The binder covers a surface of helices, strands and loops on a FLYWCH-type domain-containing protein from Trichomonas vaginalis, possibly a single domain of the full protein. The starting design is a helical minibinder of 94 residues. All structures and binding outcomes here are computed predictions, not measurements.

Target sequence: MQHPPPDPPCEVDQAIGYLEYSRFVIAAELHGNIRFVKDPQKLSIGTGVLIYHRCEYEGCPAGFKFIKNFDNYIFKSANLTHIHSGPPPQHKNTPTSGTYRAWIKKFLMNHGSPLNATQEVNKTLEIPKDHTCIHMTMKQTAINQLKYYLQQKDLM

Starting binder sequence: GLSREEIIEIYEKFVKNTEKIIKEAKESGDLSEEDIKEYESDLEGQKKIYKFAKENNFKNPYELPKAMNEKGMEAEVIELFLSEMTDVDILRKQ

In silico complex, binder last:
Amino acid sequence: MQHPPPDPPCEVDQAIGYLEYSRFVIAAELHGNIRFVKDPQKLSIGTGVLIYHRCEYEGCPAGFKFIKNFDNYIFKSANLTHIHSGPPPQHKNTPTSGTYRAWIKKFLMNHGSPLNATQEVNKTLEIPKDHTCIHMTMKQTAINQLKYYLQQKDLM
Amino acid sequence: GLSREEIIEIYEKFVKNTEKIIKEAKESGDLSEEDIKEYESDLEGQKKIYKFAKENNFKNPYELPKAMNEKGMEAEVIELFLSEMTDVDILRKQ
Repeated sequence: MQHPPPDPPCEVDQAIGYLEYSRFVIAAELHGNIRFVKDPQKLSIGTGVLIYHRCEYEGCPAGFKFIKNFDNYIFKSANLTHIHSGPPPQHKNTPTSGTYRAWIKKFLMNHGSPLNATQEVNKTLEIPKDHTCIHMTMKQTAINQLKYYLQQKDLM
Repeated sequence: GLSREEIIEIYEKFVKNTEKIIKEAKESGDLSEEDIKEYESDLEGQKKIYKFAKENNFKNPYELPKAMNEKGMEAEVIELFLSEMTDVDILRKQ
């Protein structure tokens, strides 16, 4: 089942928070059944970085842009029309969405149980139960290992 | 907010902890080569941020992204800093 493309998260140049930004990224990835990869770029004026999110298929024009300044995300543009003229990107392992993994980490940092992480993050990001996107998964062993590493760092 | 001295101290700990994580991951064999390369990239960025913070004046973390950009820091490293400071805010609220 293909999900519809999300609406723009806000007006151009309006700022949103990390949750709203993340829900947009996840919805865009669900729509395309693909992963968007980050391409950070320098700003000539202002503070923060320009994050260009590119479809992982080479040459695909789908992508969107935000200016990231800590937890503040200013919407710049979105094109969610995919054109895939080549083979899918090859990976040794199916890679988890970067945004999805970041929310698993955030849940664990907030003392979340590794056993509940997938369920609670899916609820928070509003990921439908019937989705078929392979990038909206993270192996339980990887979640457990991430919790272990967070416990070893002074961050926890 | 965090002071310059606090940021330096945080990044000193980040570097030490990431080095430990990489060493343990290589010895255990539990992580893929791709995962280890991601940690090594983070370590490289953390070392650059640490050095930058020690060698430059600033009052708080909000001044660093622009200062880093003006001094030629890579966009990937600036983005790492922005993400890591958000993580620090989460942990300090607990």

Each candidate modifies the running best and is compared with it. Substituted residues always belong to the binder.

The first candidate changes Leu31 to Arg, Tyr62 to Asp and Asp87 to Asn. Due to these substitutions, the predicted interaction is severely undermined. Originally, loop residues Leu31 and Tyr62 rest against target Tyr149 and Phe70, respectively, and Asp87 in helix 4 forms a salt bridge with target Lys105. Charging the loop positions and neutralizing Asp87 could each be costly, but the variant has no reliable placement to examine.

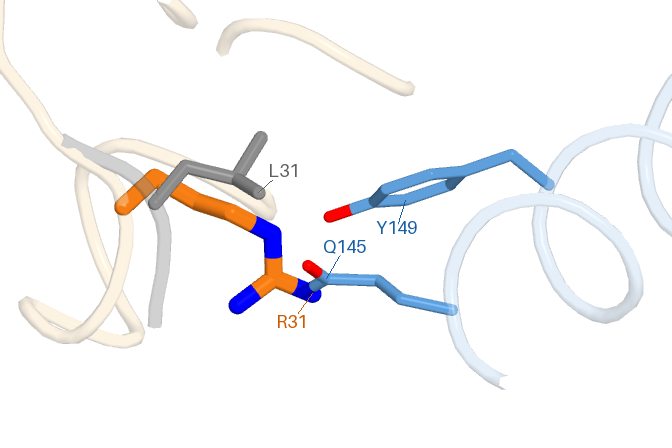
Leu31 to Arg, overlaid on the earlier pose near target Gln145 and Tyr149, with the old side chain gray, the new one orange and target residues blue. Throughout, dashed lines are the polar contacts of just the one model drawn; only those that persist from model to model count as bonds in the text.

Bottom line on the loop substitutions Ser32 to Lys and Tyr62 to Val: poorer predicted binding. Lys32 gains contact with target Asn93 and a hydrogen bond to the target Thr94 backbone. Valine, however, loses the tyrosine's hold on target Phe70, as does binder Pro65, suggesting that covering this ring matters more.

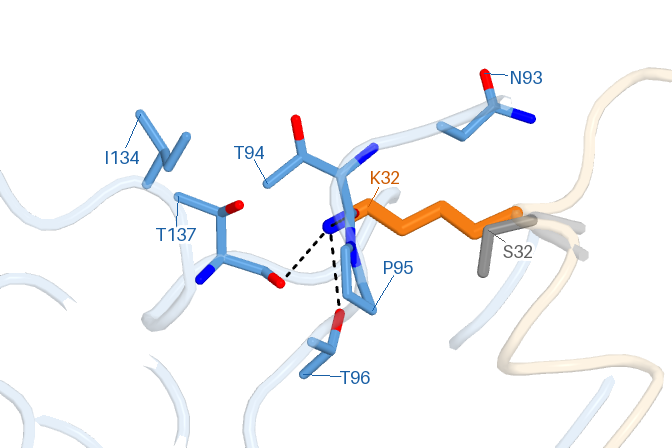
Ser32 to Lys near target Asn93 and Thr94, with the old binder overlaid on the new pose.

What Pro61 to Lys with Thr86 to Leu does to predicted binding is improve it. Loop position 61 only grazes target Phe70 before and after. In helix 4, Leu86 lies against target Phe70 and Asp71, which threonine scarcely reached, so added nonpolar surface is a plausible cause. Both substitutions carry forward.

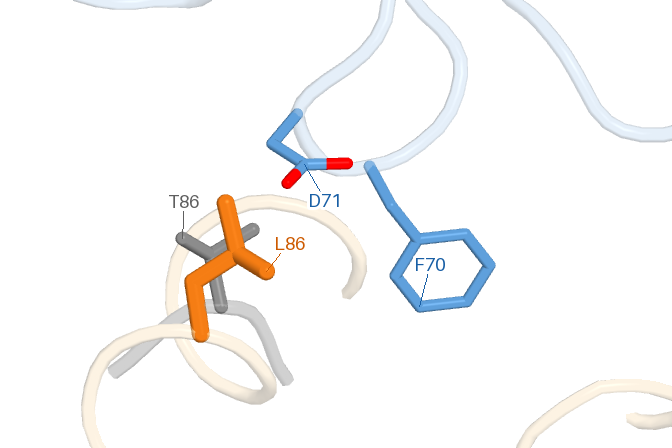
Thr86 to Leu beside target Phe70 and Asp71.

Due to Asp35 to Gln and Leu82 to Phe, the modeled interaction is reinforced. Where leucine met only target Phe70, the broader ring in helix 4 also covers target Gly48, Val49, Lys68 and Asn69. Gln35 in helix 2 newly engages target Asn93. The pose also shifts, adding a hydrogen bond from binder Glu24 to target Tyr148, so the gain may have several sources. This becomes the running best.

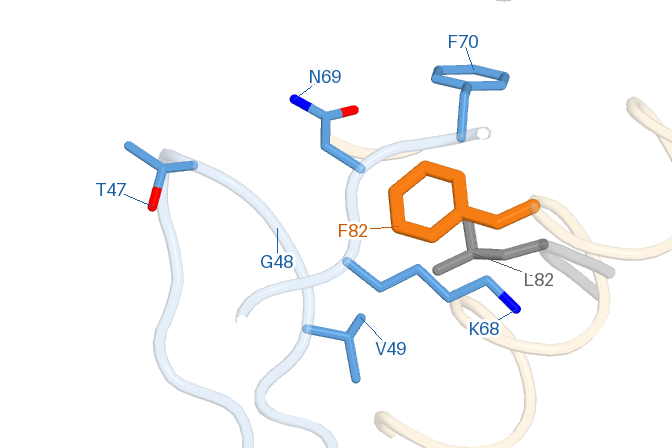
Leu82 to Phe among target Gly48, Val49, Lys68, Asn69 and Phe70.

Bottom line on Ala25 to Ile and Gln35 to Asn: weaker expected binding. Ala25 in helix 1 fits against target Tyr149, whereas isoleucine merely brushes target Gln145. Asn35 trades target Asn93 for Pro95 and the Thr96 backbone. The binder moves and loses its bond to target Tyr148, perhaps because isoleucine is too bulky.

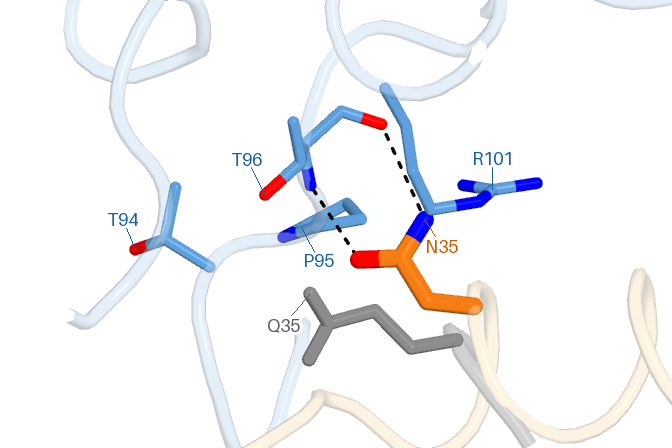
Gln35 to Asn near target Pro95 and Thr96, with the old binder overlaid on the new pose.

What Asn69 to Asp with Ile90 to Leu does to predicted binding is essentially nothing. Asp69 in helix 3 gains a salt bridge to target Lys42. Leu90 in helix 4 keeps target Lys106 and Met109 but releases Asn110, and the bond to target Tyr148 disappears. Gains and losses may cancel, and neither substitution is kept.

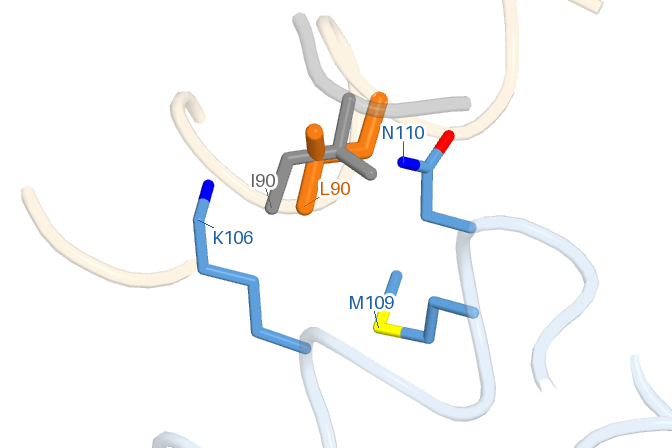
Ile90 to Leu beside target Lys106, Met109 and Asn110.

Due to Lys13 to Arg, Ser83 to Asp and Glu84 to Asp, the predicted interaction is strengthened. Position 13 in helix 1 stays marginal to target Asp154, and position 84 has no lasting contact. Position 83 in helix 4 turns a hydrogen bond with target Lys68 into a salt bridge, while binder Asp30 gains a hydrogen bond to target Tyr149. Charge pairing is a likely contributor, though it is not tested alone. All three carry forward.

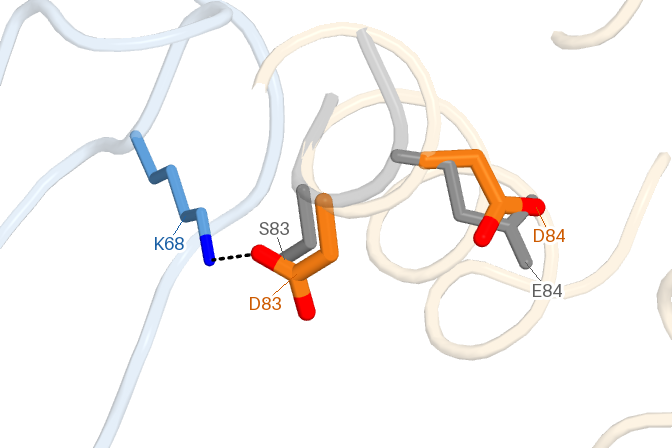
Ser83 to Asp and Glu84 to Asp, shown with target Lys68.

Bottom line on Leu31 to Phe, Glu34 to Asp and Phe82 to Leu: much poorer predicted binding. Phe31 leaves target Tyr149 for Gln145, and the neighboring Asp30 loses its hydrogen bond. Asp34 in helix 2 settles against target Asn93, previously only skimmed. Leu82 gives up target Gly48 and Asn69 while gaining Val49. Disturbing both aromatic sites, target Tyr149 and Phe70, may explain the drop.

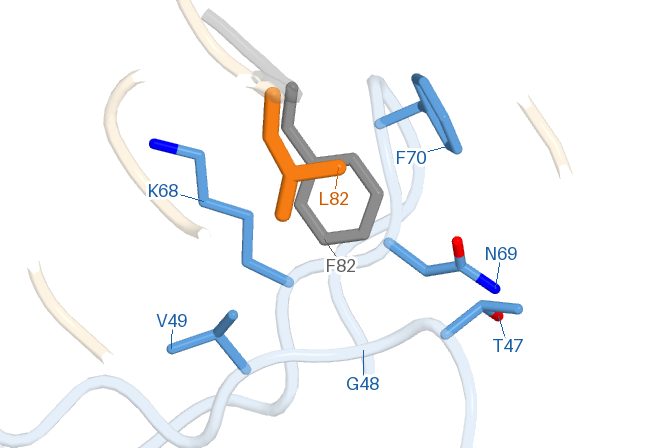
Phe82 to Leu near target Gly48, Val49, Lys68, Asn69 and Phe70.

What Asn69 to His with Phe82 to Leu does to modeled binding is leave it about level. Leu82 again covers less, retaining target Lys68 and Phe70. Unlike the unengaged asparagine, His69 hydrogen-bonds to target Ser44 and contacts Ile45 and Gly46. Either this compensates, or leucine costs little and the preceding drop arose mostly elsewhere. The running best stands.

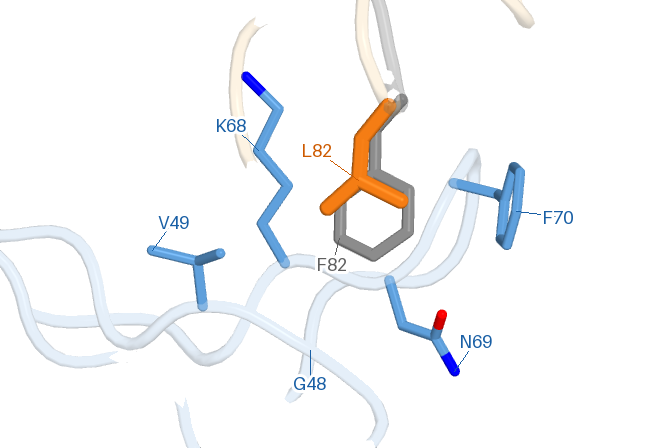
Phe82 to Leu, shown with target Gly48, Lys68, Asn69 and Phe70.

Due to Tyr39 to His and Glu79 to Arg, the predicted interaction is undermined. Position 39 in helix 2 remains peripheral. Glu79 in helix 4 forms salt bridges with target Lys38 and Lys68, which arginine exchanges for a hydrogen bond to target Gln41. A positive charge probably suits this lysine-rich patch poorly.

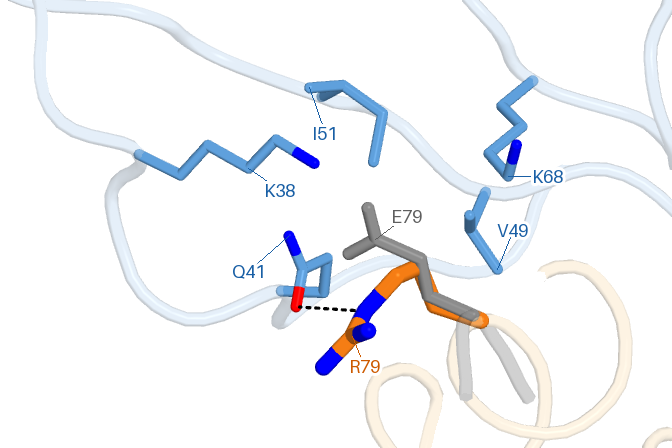
Glu79 to Arg near target Lys38, Gln41 and Lys68.

Bottom line on Leu86 to Ile and Asp87 to Val: reduced predicted binding. Leu86, which by now sits against target Tyr18, gives way to an isoleucine touching target Asp71. Val87 keeps target Met109 but loses Leu155 and the Lys105 salt bridge. Both new side chains also branch near the backbone, which may strain helix 4.

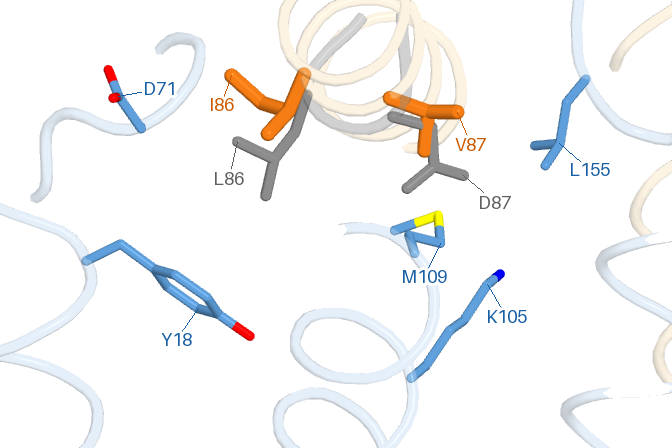
Leu86 to Ile and Asp87 to Val near target Tyr18, Asp71, Lys105 and Met109.

What Asn69 to His with Leu91 to Trp does to expected binding is next to nothing. His69 again bonds to target Ser44. Late in helix 4, Trp91 keeps target Leu155 and hydrogen-bonds to the target Asp154 backbone, but loses Met109. The exchange appears even and is not retained.

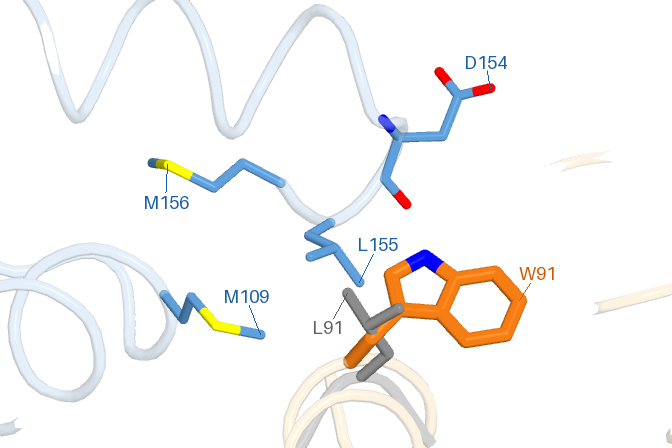
Leu91 to Trp beside target Met109, Asp154 and Leu155.

Due to Glu24 to Asn and Phe82 to His, the modeled interaction is badly undermined. No dependable pose emerges. Glu24 in helix 1 lies only at the fringe of target Tyr148 and Gln152 in the running best, whereas Phe82 is closely packed. A polar ring where both leucine and phenylalanine work is the likelier cause.

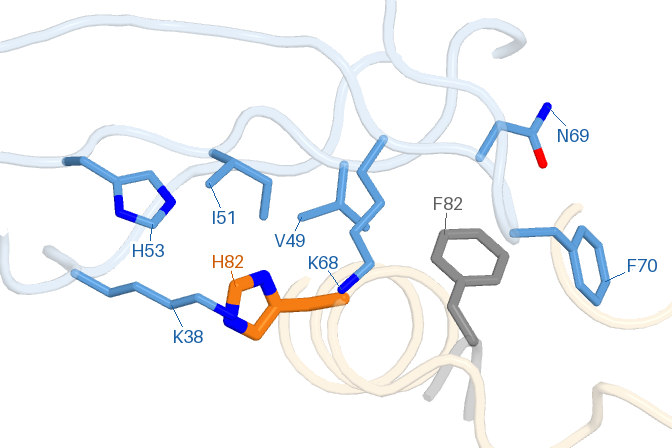
Phe82 to His, overlaid on the earlier pose near target Val49, Lys68 and Phe70.

Bottom line on Glu79 to His and Leu91 to Pro: far poorer predicted binding. The binder cannot be placed with confidence. Histidine removes the negative charge facing target Lys38 and Lys68, and proline may break helix 4 where leucine meets target Met109 and Leu155.

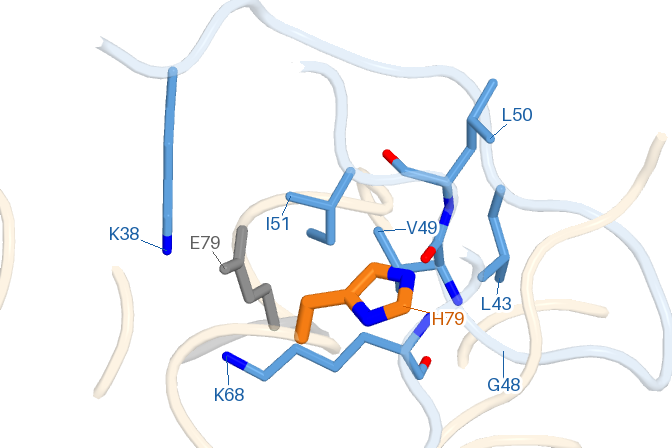
Glu79 to His, overlaid on the earlier pose near target Lys38, Ile51 and Lys68.

What Asp42 to Thr, Ile78 to Leu and Asp83 to Gln do to predicted binding is reduce it sharply. Thr42 in helix 2 loses a faint contact with target Lys153, and Leu78 in helix 4 preserves packing on target Val49. Gln83 forfeits the salt bridge to target Lys68, and binder Asp30 releases target Tyr149. Lost charge pairing probably contributes, but the contacts do not fully explain so large a drop.

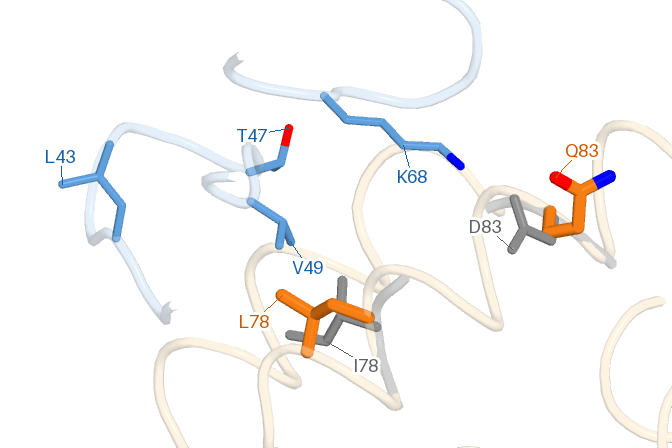
Ile78 to Leu and Asp83 to Gln near target Val49 and Lys68.

Due to Glu34 to Arg and Ala75 to Leu, the predicted interaction is weakened. Arg34 makes firmer contact with target Asn93, and Leu75 in helix 4 meets target Lys42 and Leu43 as alanine did. Binder Asp87 even gains a salt bridge to target Lys106, so the contacts leave the decline unexplained.

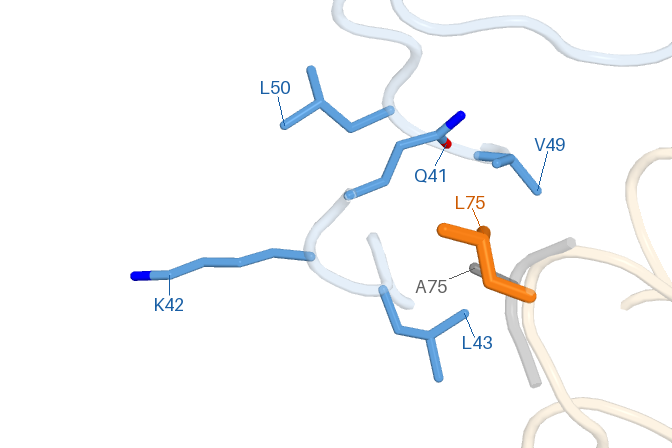
Ala75 to Leu beside target Lys42 and Leu43.

The best design overall is the seventh candidate, predicted to bind far better than the start, with a confidently modeled interface. It carries Lys13 to Arg, Asp35 to Gln, Pro61 to Lys, Leu82 to Phe, Ser83 to Asp, Glu84 to Asp and Thr86 to Leu.

Final binder sequence: GLSREEIIEIYERFVKNTEKIIKEAKESGDLSEEQIKEYESDLEGQKKIYKFAKENNFKNKYELPKAMNEKGMEAEVIELFFDDMLDVDILRKQ

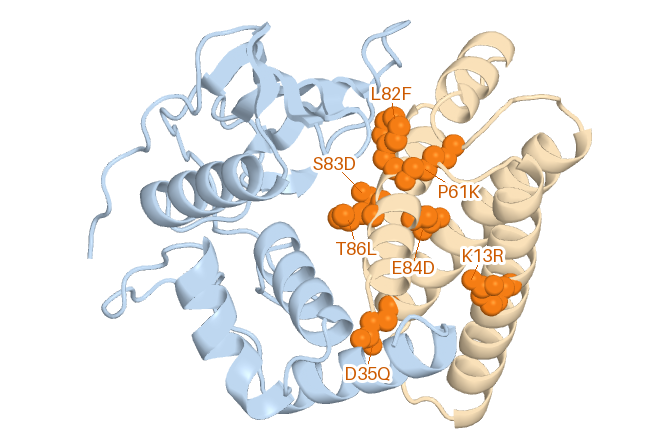
The final complex, with the target pale blue, the binder pale orange and side chains that differ from the start as orange spheres.

Although no substitution is tested singly, the predictions favor an interface built on helix 4, combining nonpolar packing with acids facing lysines. Binder Tyr62, Pro65, Phe81, Phe82 and Met85 surround target Phe70, with position 82 suited to phenylalanine or, in some settings, leucine. Binder Glu79 and Asp83 pair with target Lys68, Glu79 also with Lys38, and Asp87 with Lys105. Leucine suits position 86 beside target Tyr18, and hydrophobic side chains at 90 and 91 cover target Met109 and Leu155. Binder Ile21, Asp30 and Leu31 hold target Tyr149, while position 69 tolerates several polar residues.

The predictions disfavor variants that remove the acids at 79, 83 or 87, replace Tyr62 or Leu31, enlarge Ala25 or Ala75, make position 82 polar, or put proline at 91.